# Designing a minibinder against a Bacillaceae pathogenicity locus protein

A lone tyrosine is the only aromatic residue at this site, among aliphatic and charged side chains on helices and loops. The target is a pathogenicity locus protein from Bacillaceae, and the binder has 64 residues and two helices.

Target sequence: MKTKSMKRPKLPLTTEEKALLRKVKLKISDISRVDAEDLAIIINASYERALTLRGLAQFQMIPSIGVRLSEDLVYKLELYHLNDMKKMDGATLLNQLEEKLGYWTDPCVEDQLRCVIHHANHPNSDKQWHDFTDERKAFRKEYGYPISRPRKAWHDKRDG

Starting binder: QAPFSDEDVERMIRRVARRIARFLRRNGYSSSDDADDDEEEALRRALRPRVPPYLQRRLAAARQ

Co-folded model of the target and the binder:
Amino acid sequence: MKTKSMKRPKLPLTTEEKALLRKVKLKISDISRVDAEDLAIIINASYERALTLRGLAQFQMIPSIGVRLSEDLVYKLELYHLNDMKKMDGATLLNQLEEKLGYWTDPCVEDQLRCVIHHANHPNSDKQWHDFTDERKAFRKEYGYPISRPRKAWHDKRDG
Amino acid sequence: QAPFSDEDVERMIRRVARRIARFLRRNGYSSSDDADDDEEEALRRALRPRVPPYLQRRLAAARQ
Repeated sequence: MKTKSMKRPKLPLTTEEKALLRKVKLKISDISRVDAEDLAIIINASYERALTLRGLAQFQMIPSIGVRLSEDLVYKLELYHLNDMKKMDGATLLNQLEEKLGYWTDPCVEDQLRCVIHHANHPNSDKQWHDFTDERKAFRKEYGYPISRPRKAWHDKRDG
Repeated sequence: QAPFSDEDVERMIRRVARRIARFLRRNGYSSSDDADDDEEEALRRALRPRVPPYLQRRLAAARQ
């Protein structure tokens, strides 16, 4: 018996793409588990768009990871699949994200990145991002942030 | 560059339809066991009217 499940990712699907999914009886919640090549054919899209949509869906299926971090992973860091993240380091990835954004982030963003990397290596884990807070605090207390870290804070950002 | 042949497109569509049908069965979306061939044909029919840009590029690469 399957007792749970169908977390529905927030995806920028068009009305026609949703209709095409329905034609083949696929739900939006299924997208994370469909090969990107097949998805491109199913929704009549480019491979790059299919990679984007599948990546956004896949990251949002991770416990405690929402659409905002998933968008950063796909659009800022060009990461499209959990399997590509297995050997990444959360602190390094946070530094790269901040360089792309131009401002330093809420500290919990690194906890979320560490959580995503953990789930890439442990697909059946139920850990959430706050389970990585102590690990991040210990690391940053000992090693700090790079000198090149943006000086502007995420809460100082003007809407551009 | 020449478009994909009807044979190449049909082969890829058949392959994708089988993958979708397997996915639907594995997830309990299929109606019944006796619909397997009919469902694959319906899926091929749903896919066949379009040749998406990815499929065109992939089939062109396979011809080299």

Every structure and binding outcome here comes from a prediction model, not from measurement. Each trial substitutes binder residues in the best design so far and is compared with it.

Trial 1. The binder takes aspartate in place of Asn27, phenylalanine in place of Tyr29 and glutamine in place of Val51. These respectively hydrogen-bond to the target's Arg33, lie against its Lys27 while hydrogen-bonding to Asp30, and graze Asn44. The predicted hold is far looser, with no reliable placement. Disturbing two neighbouring hydrogen bonds may be the cause.

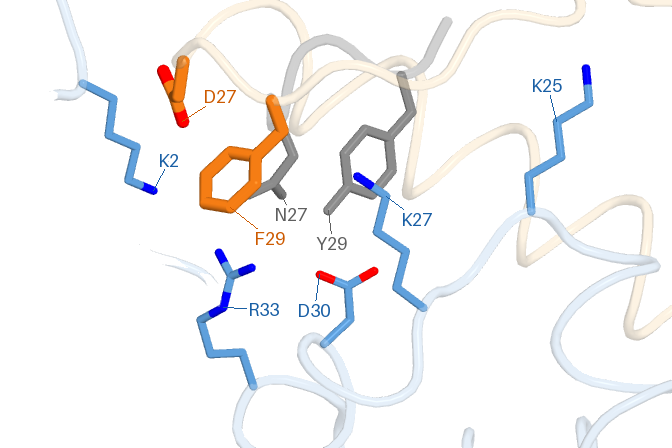
Phenylalanine 29 and aspartate 27 overlaid on the earlier pose near target Lys27, Asp30 and Arg33, with old side chains gray, new ones orange and target residues blue. Only one of the repeated predictions is pictured each time, with dashes for its possible hydrogen bonds; the description keeps to bonds found in a majority of the models.

Trial 2. Histidine goes in place of Arg19, which forms salt bridges with the target's Asp35 and Asp38, and aspartate in place of Leu24, which rests on its Lys25. The prediction is far worse. No dependable pose emerges, perhaps because charge pairing and nonpolar contact are removed together.

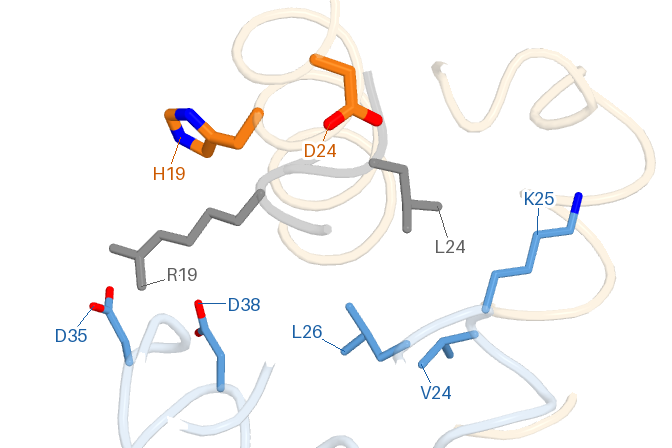
Histidine 19 and aspartate 24 overlaid on the earlier pose near target Lys25, Asp35 and Asp38.

Trial 3. This variant has arginine in place of Tyr29, the loop residue touching the target's Lys27 and Asp30, and alanine in place of Val51, which skims its Asn44. Predicted affinity rises, and both substitutions are carried forward. Arg29 forms a salt bridge with the target's Asp30 and a hydrogen bond to its Lys25 backbone, which plausibly outweigh repulsion from Lys27 and Arg33. Ala51 makes little contact, but its share cannot be separated.

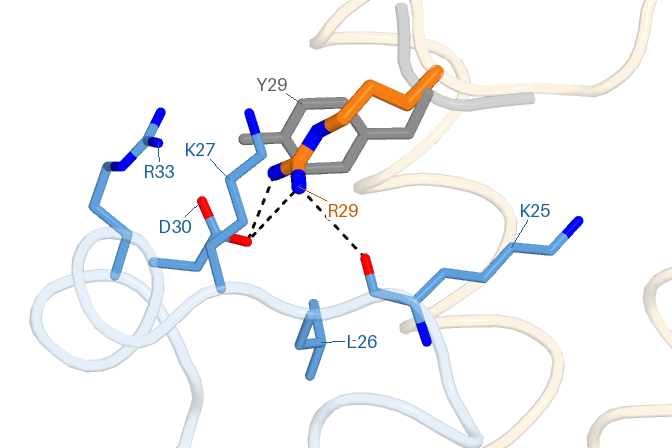
Arginine in place of Tyr29, with target Lys25, Lys27, Asp30 and Arg33.

Trial 4. The binder is altered by glutamine in place of Arg19, lysine in place of Leu24 and phenylalanine in place of Asn27, whose target partners are Asp38, Lys25 and Arg33 respectively. Its modelled grip loosens greatly, and its position becomes uncertain. Two polar contacts are at risk, and the new lysine may repel the target's Lys25.

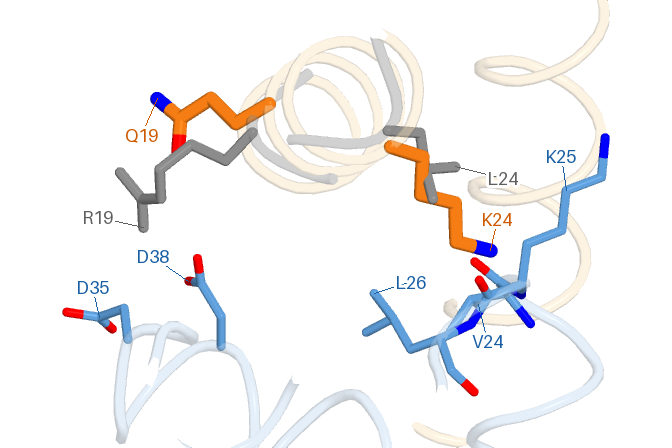
Glutamine 19 and lysine 24 overlaid on the earlier pose near target Lys25, Asp35 and Asp38.

Trial 5. Histidine goes in place of Phe23, glutamine in place of Glu39 and tryptophan in place of Arg57. On the target, the phenylalanine covers Leu26, Asp30 and Arg33, the glutamate grazes Lys25, and the arginine bonds to the Ala45 backbone. The predicted hold is looser. His23 hydrogen-bonds to the target's Asp30 but leaves Leu26, while Trp57 trades the backbone bond for contact with the target's Tyr47. Either exchange could be costly.

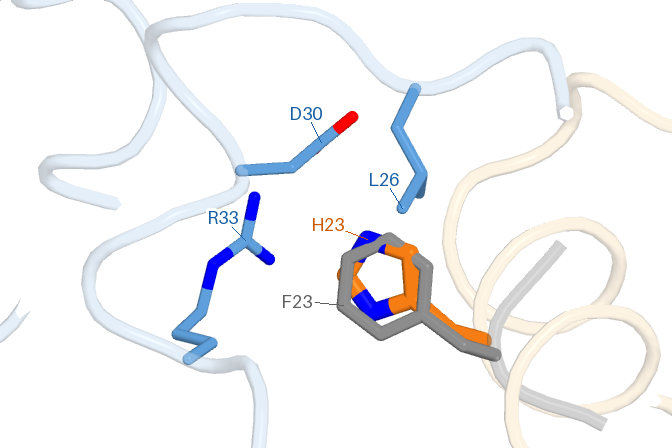
Histidine in place of Phe23, with target Leu26, Asp30 and Arg33.

Trial 6. Alanine goes in place of Leu24, which lies on the target's Lys25, and lysine in place of Arg50, which touches its Leu20, Ile41 and Ile42 and makes backbone hydrogen bonds there. The computed verdict is worse. Ala24 has no lasting contact and Lys50 keeps only its packing against the target's Leu20, so the interface probably suffers from being less well filled.

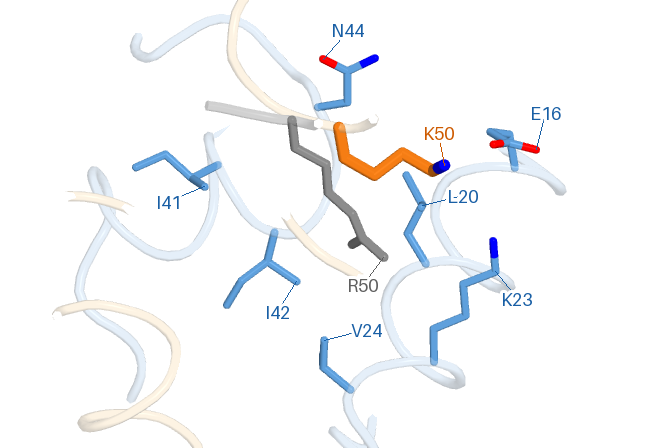
Lysine in place of Arg50, with target Leu20, Ile41 and Ile42.

Trial 7. This variant has valine in place of Phe23, glutamate in place of Leu47 and phenylalanine in place of Tyr54. Phe23 covers the target's Leu26, and Leu47 its Ile42. Tyr54 hydrogen-bonds to the target's Glu37 and lies against Ala40, Ile41 and Tyr47. Predicted affinity falls sharply, with no trustworthy pose. Burying a charge is a likely penalty, though the smaller valine and missing hydroxyl may also matter.

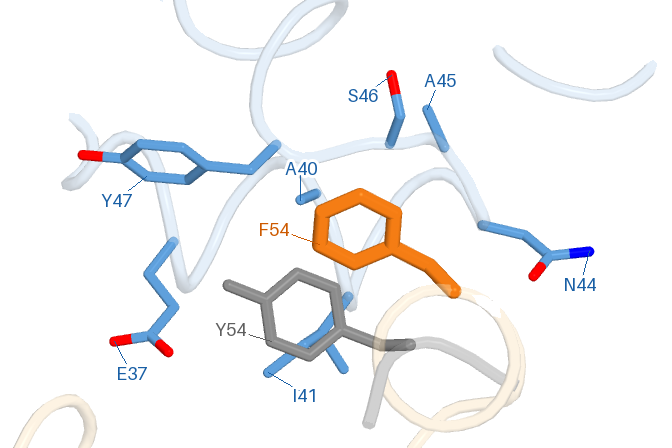
Phenylalanine 54 overlaid on the earlier pose near target Glu37, Ala40, Ile41 and Tyr47.

Trial 8. The binder is altered by methionine in place of Glu39, lysine in place of Leu47 and leucine in place of Tyr54. These respectively graze the target's Lys25, cover Ile42, and span Glu37 to Tyr47. The expected grip is much looser and the pose unresolved. Again a charge at 47 accompanies loss of the binder's tyrosine, so their effects remain entangled.

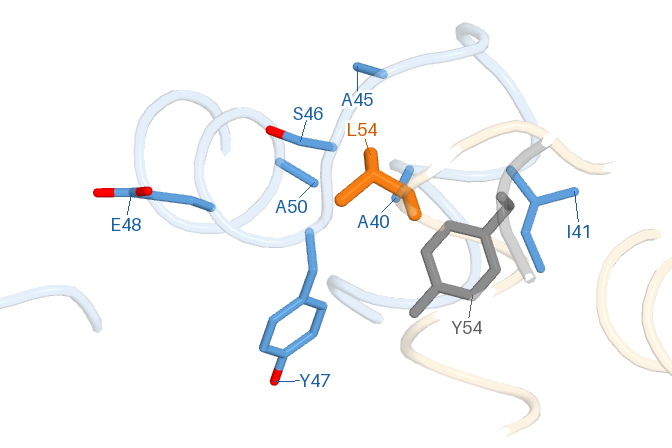
Leucine 54 overlaid on the earlier pose near target Ala40, Ile41 and Tyr47.

Trial 9. The only change is tryptophan in place of Arg29, which pairs with the target's Asp30 and bonds to its Lys25 backbone. The predicted hold is looser. The ring simply rests on the target's Lys25, suggesting that bulk cannot make up for those polar contacts.

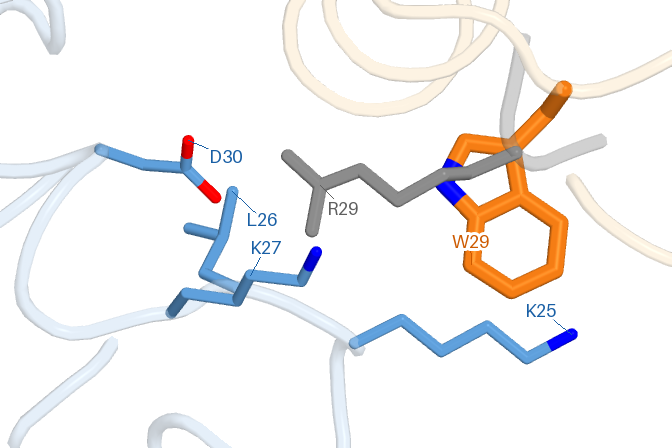
Tryptophan in place of Arg29, with target Lys25, Lys27 and Asp30.

Trial 10. Threonine goes in place of Ile20, which touches the target's Val24 and Ile42, valine in place of Ser30, which has no stable partner, and asparagine in place of Pro53, which grazes the target's Asn44. The prediction shows little difference, and none is kept. Thr20 makes only glancing contact, while Asn53 hydrogen-bonds to the target's Asn44, so a loss and a gain may cancel.

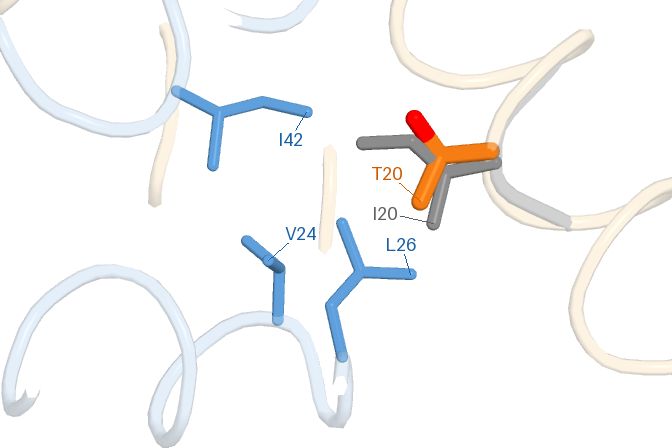
Threonine in place of Ile20, with target Val24, Leu26 and Ile42.

Trial 11. This variant has arginine in place of Val16, methionine in place of Leu24 and aspartate in place of Tyr54, which touch the target's Asp38, Lys25 and Glu37-to-Tyr47 surface respectively. Predicted affinity drops steeply, and no convincing complex forms. Aspartate could repel the target's Glu37, and arginine may crowd the space valine fills.

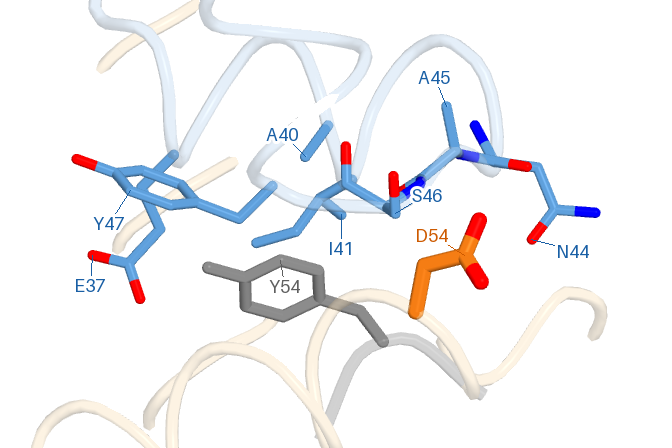
Aspartate 54 overlaid on the earlier pose near target Glu37, Ile41 and Tyr47.

Trial 12. The binder is altered by leucine in place of Ala46, which scarcely reaches the target's Val24. Its modelled grip tightens, and the substitution is carried forward. Leu46 lies against the target's Lys23, and the binder's Leu47 now reaches Ile41. The likely benefit is added nonpolar contact, since a lysine's hydrocarbon stem is a useful packing surface.

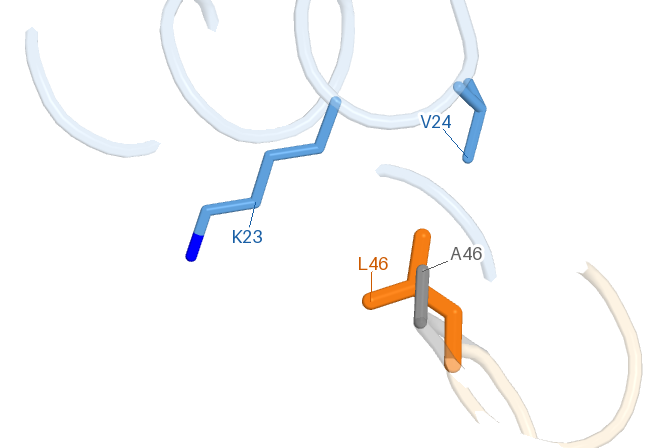
Leucine in place of Ala46, with target Lys23 and Val24.

Trial 13. Isoleucine goes in place of Arg50, which here touches the target's Ile41 and bonds to its Ile42 backbone, and leucine in place of Ala61, which grazes its Glu48. The predicted hold is looser. Ile50 meets only the target's Asn44, and Leu61 adds little. Leaving the two target isoleucines may cost more than new salt bridges elsewhere return.

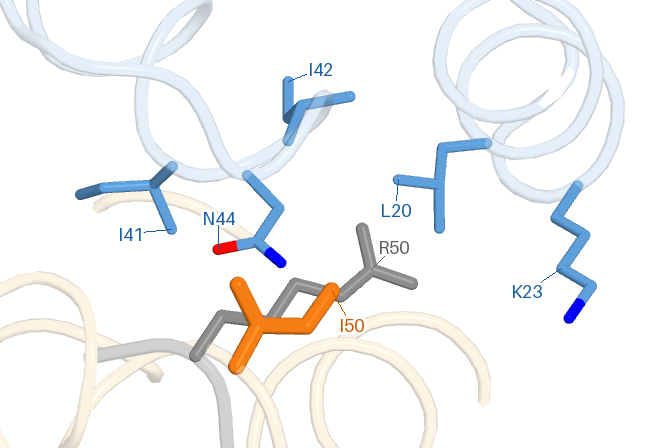
Isoleucine in place of Arg50, with target Ile41, Ile42 and Asn44.

Trial 14. Methionine goes in place of Phe23, tyrosine in place of Leu43 and tyrosine in place of Arg50, which respectively cover the target's Leu26, Val24, and Ile41 with Ile42. The computed result is far worse, without a credible pose. The two new rings may be too bulky, but no substitution can be singled out.

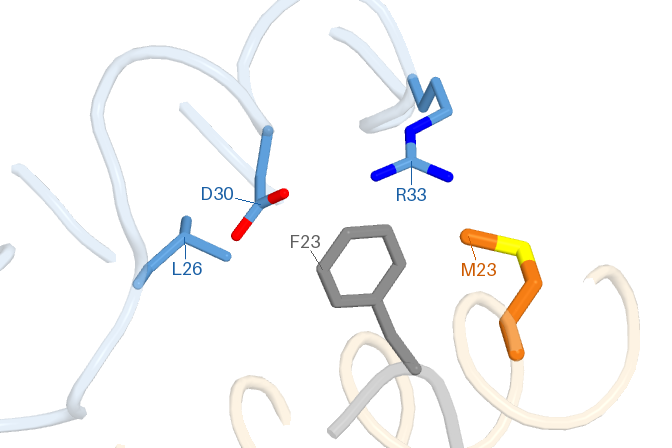
Methionine in place of Phe23, with target Leu26, Asp30 and Arg33.

Trial 15. This variant has just leucine in place of Arg19, the salt-bridge partner of the target's Asp38. Predicted affinity suffers a large loss. Leu19 hardly reaches that aspartate, and although the binder's Arg15 pairs with it instead, position 19 seems to need a polar group of its own.

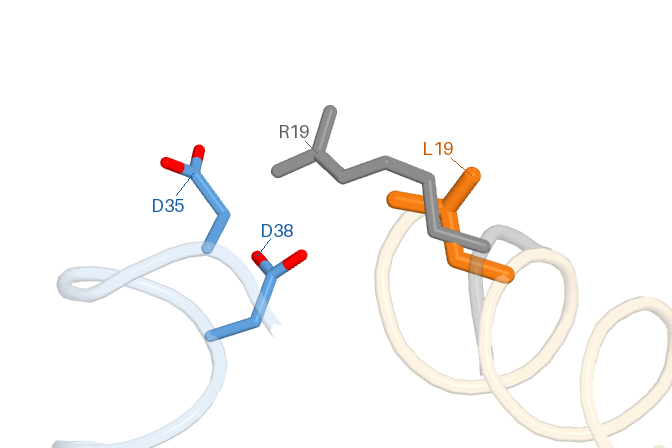
Leucine in place of Arg19, with target Asp35 and Asp38.

Trial 16. The binder, now carrying Leu46, is again altered by tryptophan in place of Arg29, the partner of the target's Asp30. Its expected grip loosens. This time the ring lies on the target's Lys27, but the salt bridge and backbone bond again disappear, supporting the inference that they matter.

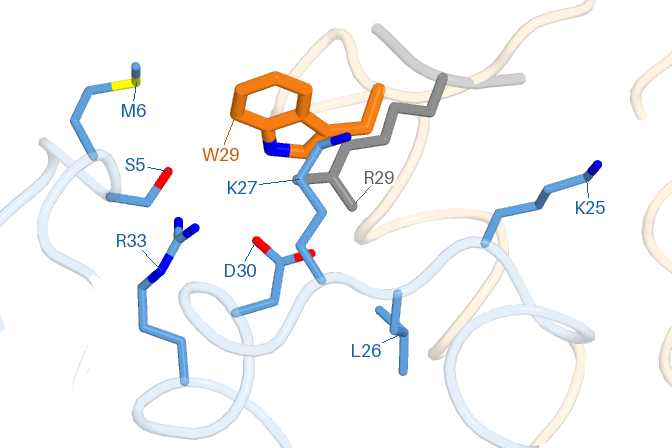
Tryptophan in place of Arg29, with target Lys25, Lys27 and Asp30.

Trial 17. Histidine goes in place of Leu24, leucine in place of Arg50 and asparagine in place of Pro53. Leu24 rests on the target's Lys25, Arg50 engages its Ile41 and Ile42, and Pro53 has no consistent contact. The predicted hold is tighter, and all three are carried forward. His24 bonds to the target's Val24 backbone and touches Lys25 and Leu26. Leu50 meets the target's Leu20, Ile42 and Asn44, a wider reach than isoleucine had. The binder's Asn53 and Arg57 both hydrogen-bond to Asn44. Any of these could contribute.

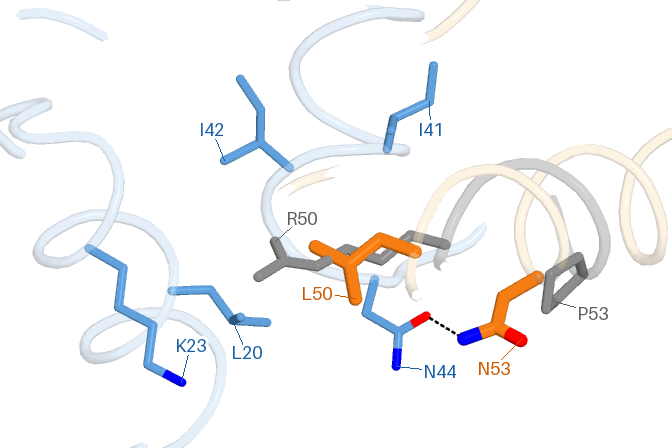
Leucine in place of Arg50 and asparagine in place of Pro53, with target Leu20, Ile42 and Asn44.

Trial 18. Asparagine goes in place of Arg19, still paired with the target's Asp38. The prediction is about the same, so arginine stays. Asn19 hydrogen-bonds to that aspartate while the binder's Arg15 supplies a salt bridge. Arg15 also does so with leucine at 19, which suggests that the hydrogen bond makes the difference.

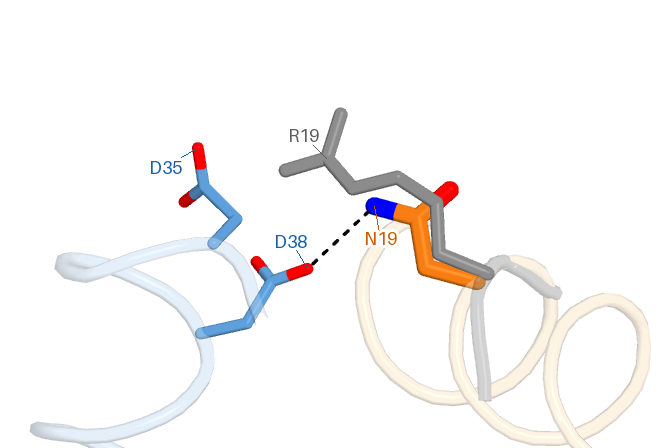
Asparagine in place of Arg19, with target Asp35 and Asp38.

The best design overall comes from trial 17 and carries His24, Arg29, Leu46, Leu50, Ala51 and Asn53. It is predicted to bind far better than the start, with a confidently modelled interface.

Final binder: QAPFSDEDVERMIRRVARRIARFHRRNGRSSSDDADDDEEEALRRLLRPLAPNYLQRRLAAARQ

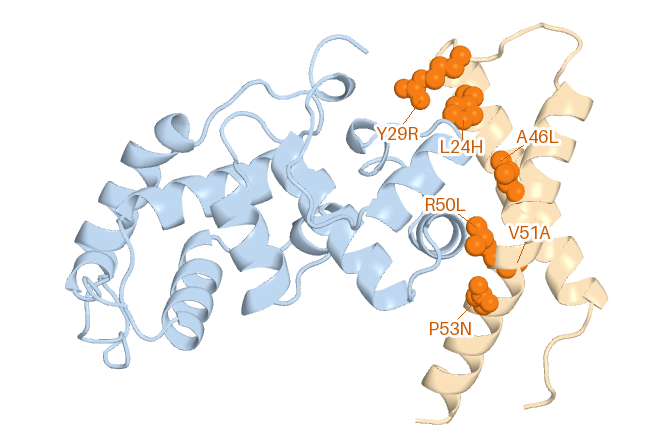
The whole final complex, with the target pale blue, the binder pale orange and side chains that differ from the start as orange spheres.

The predictions favor a nonpolar core, with binder Ile20 and leucines at 43, 46, 47 and 50 covering the target's Leu20, Lys23, Val24 and Ile42. Flanking it, binder Phe23 covers the target's Leu26, and binder Tyr54 lies against its Ile41 and Tyr47 while bonding to Glu37. Around these, they favor hydrogen-bond donors: arginine or asparagine at 19 for the target's Asp38, arginine at 29 for Asp30, histidine at 24 for the Val24 backbone, and Asn53 and Arg57 for Asn44.

Single substitutions support leucine at 46 and argue against leucine at 19 and tryptophan at 29. The other preferences are less certain, resting on modelled contacts and combined changes. On that weaker evidence, the predictions also discourage charges at 24 or 47 and replacing Phe23 or Tyr54.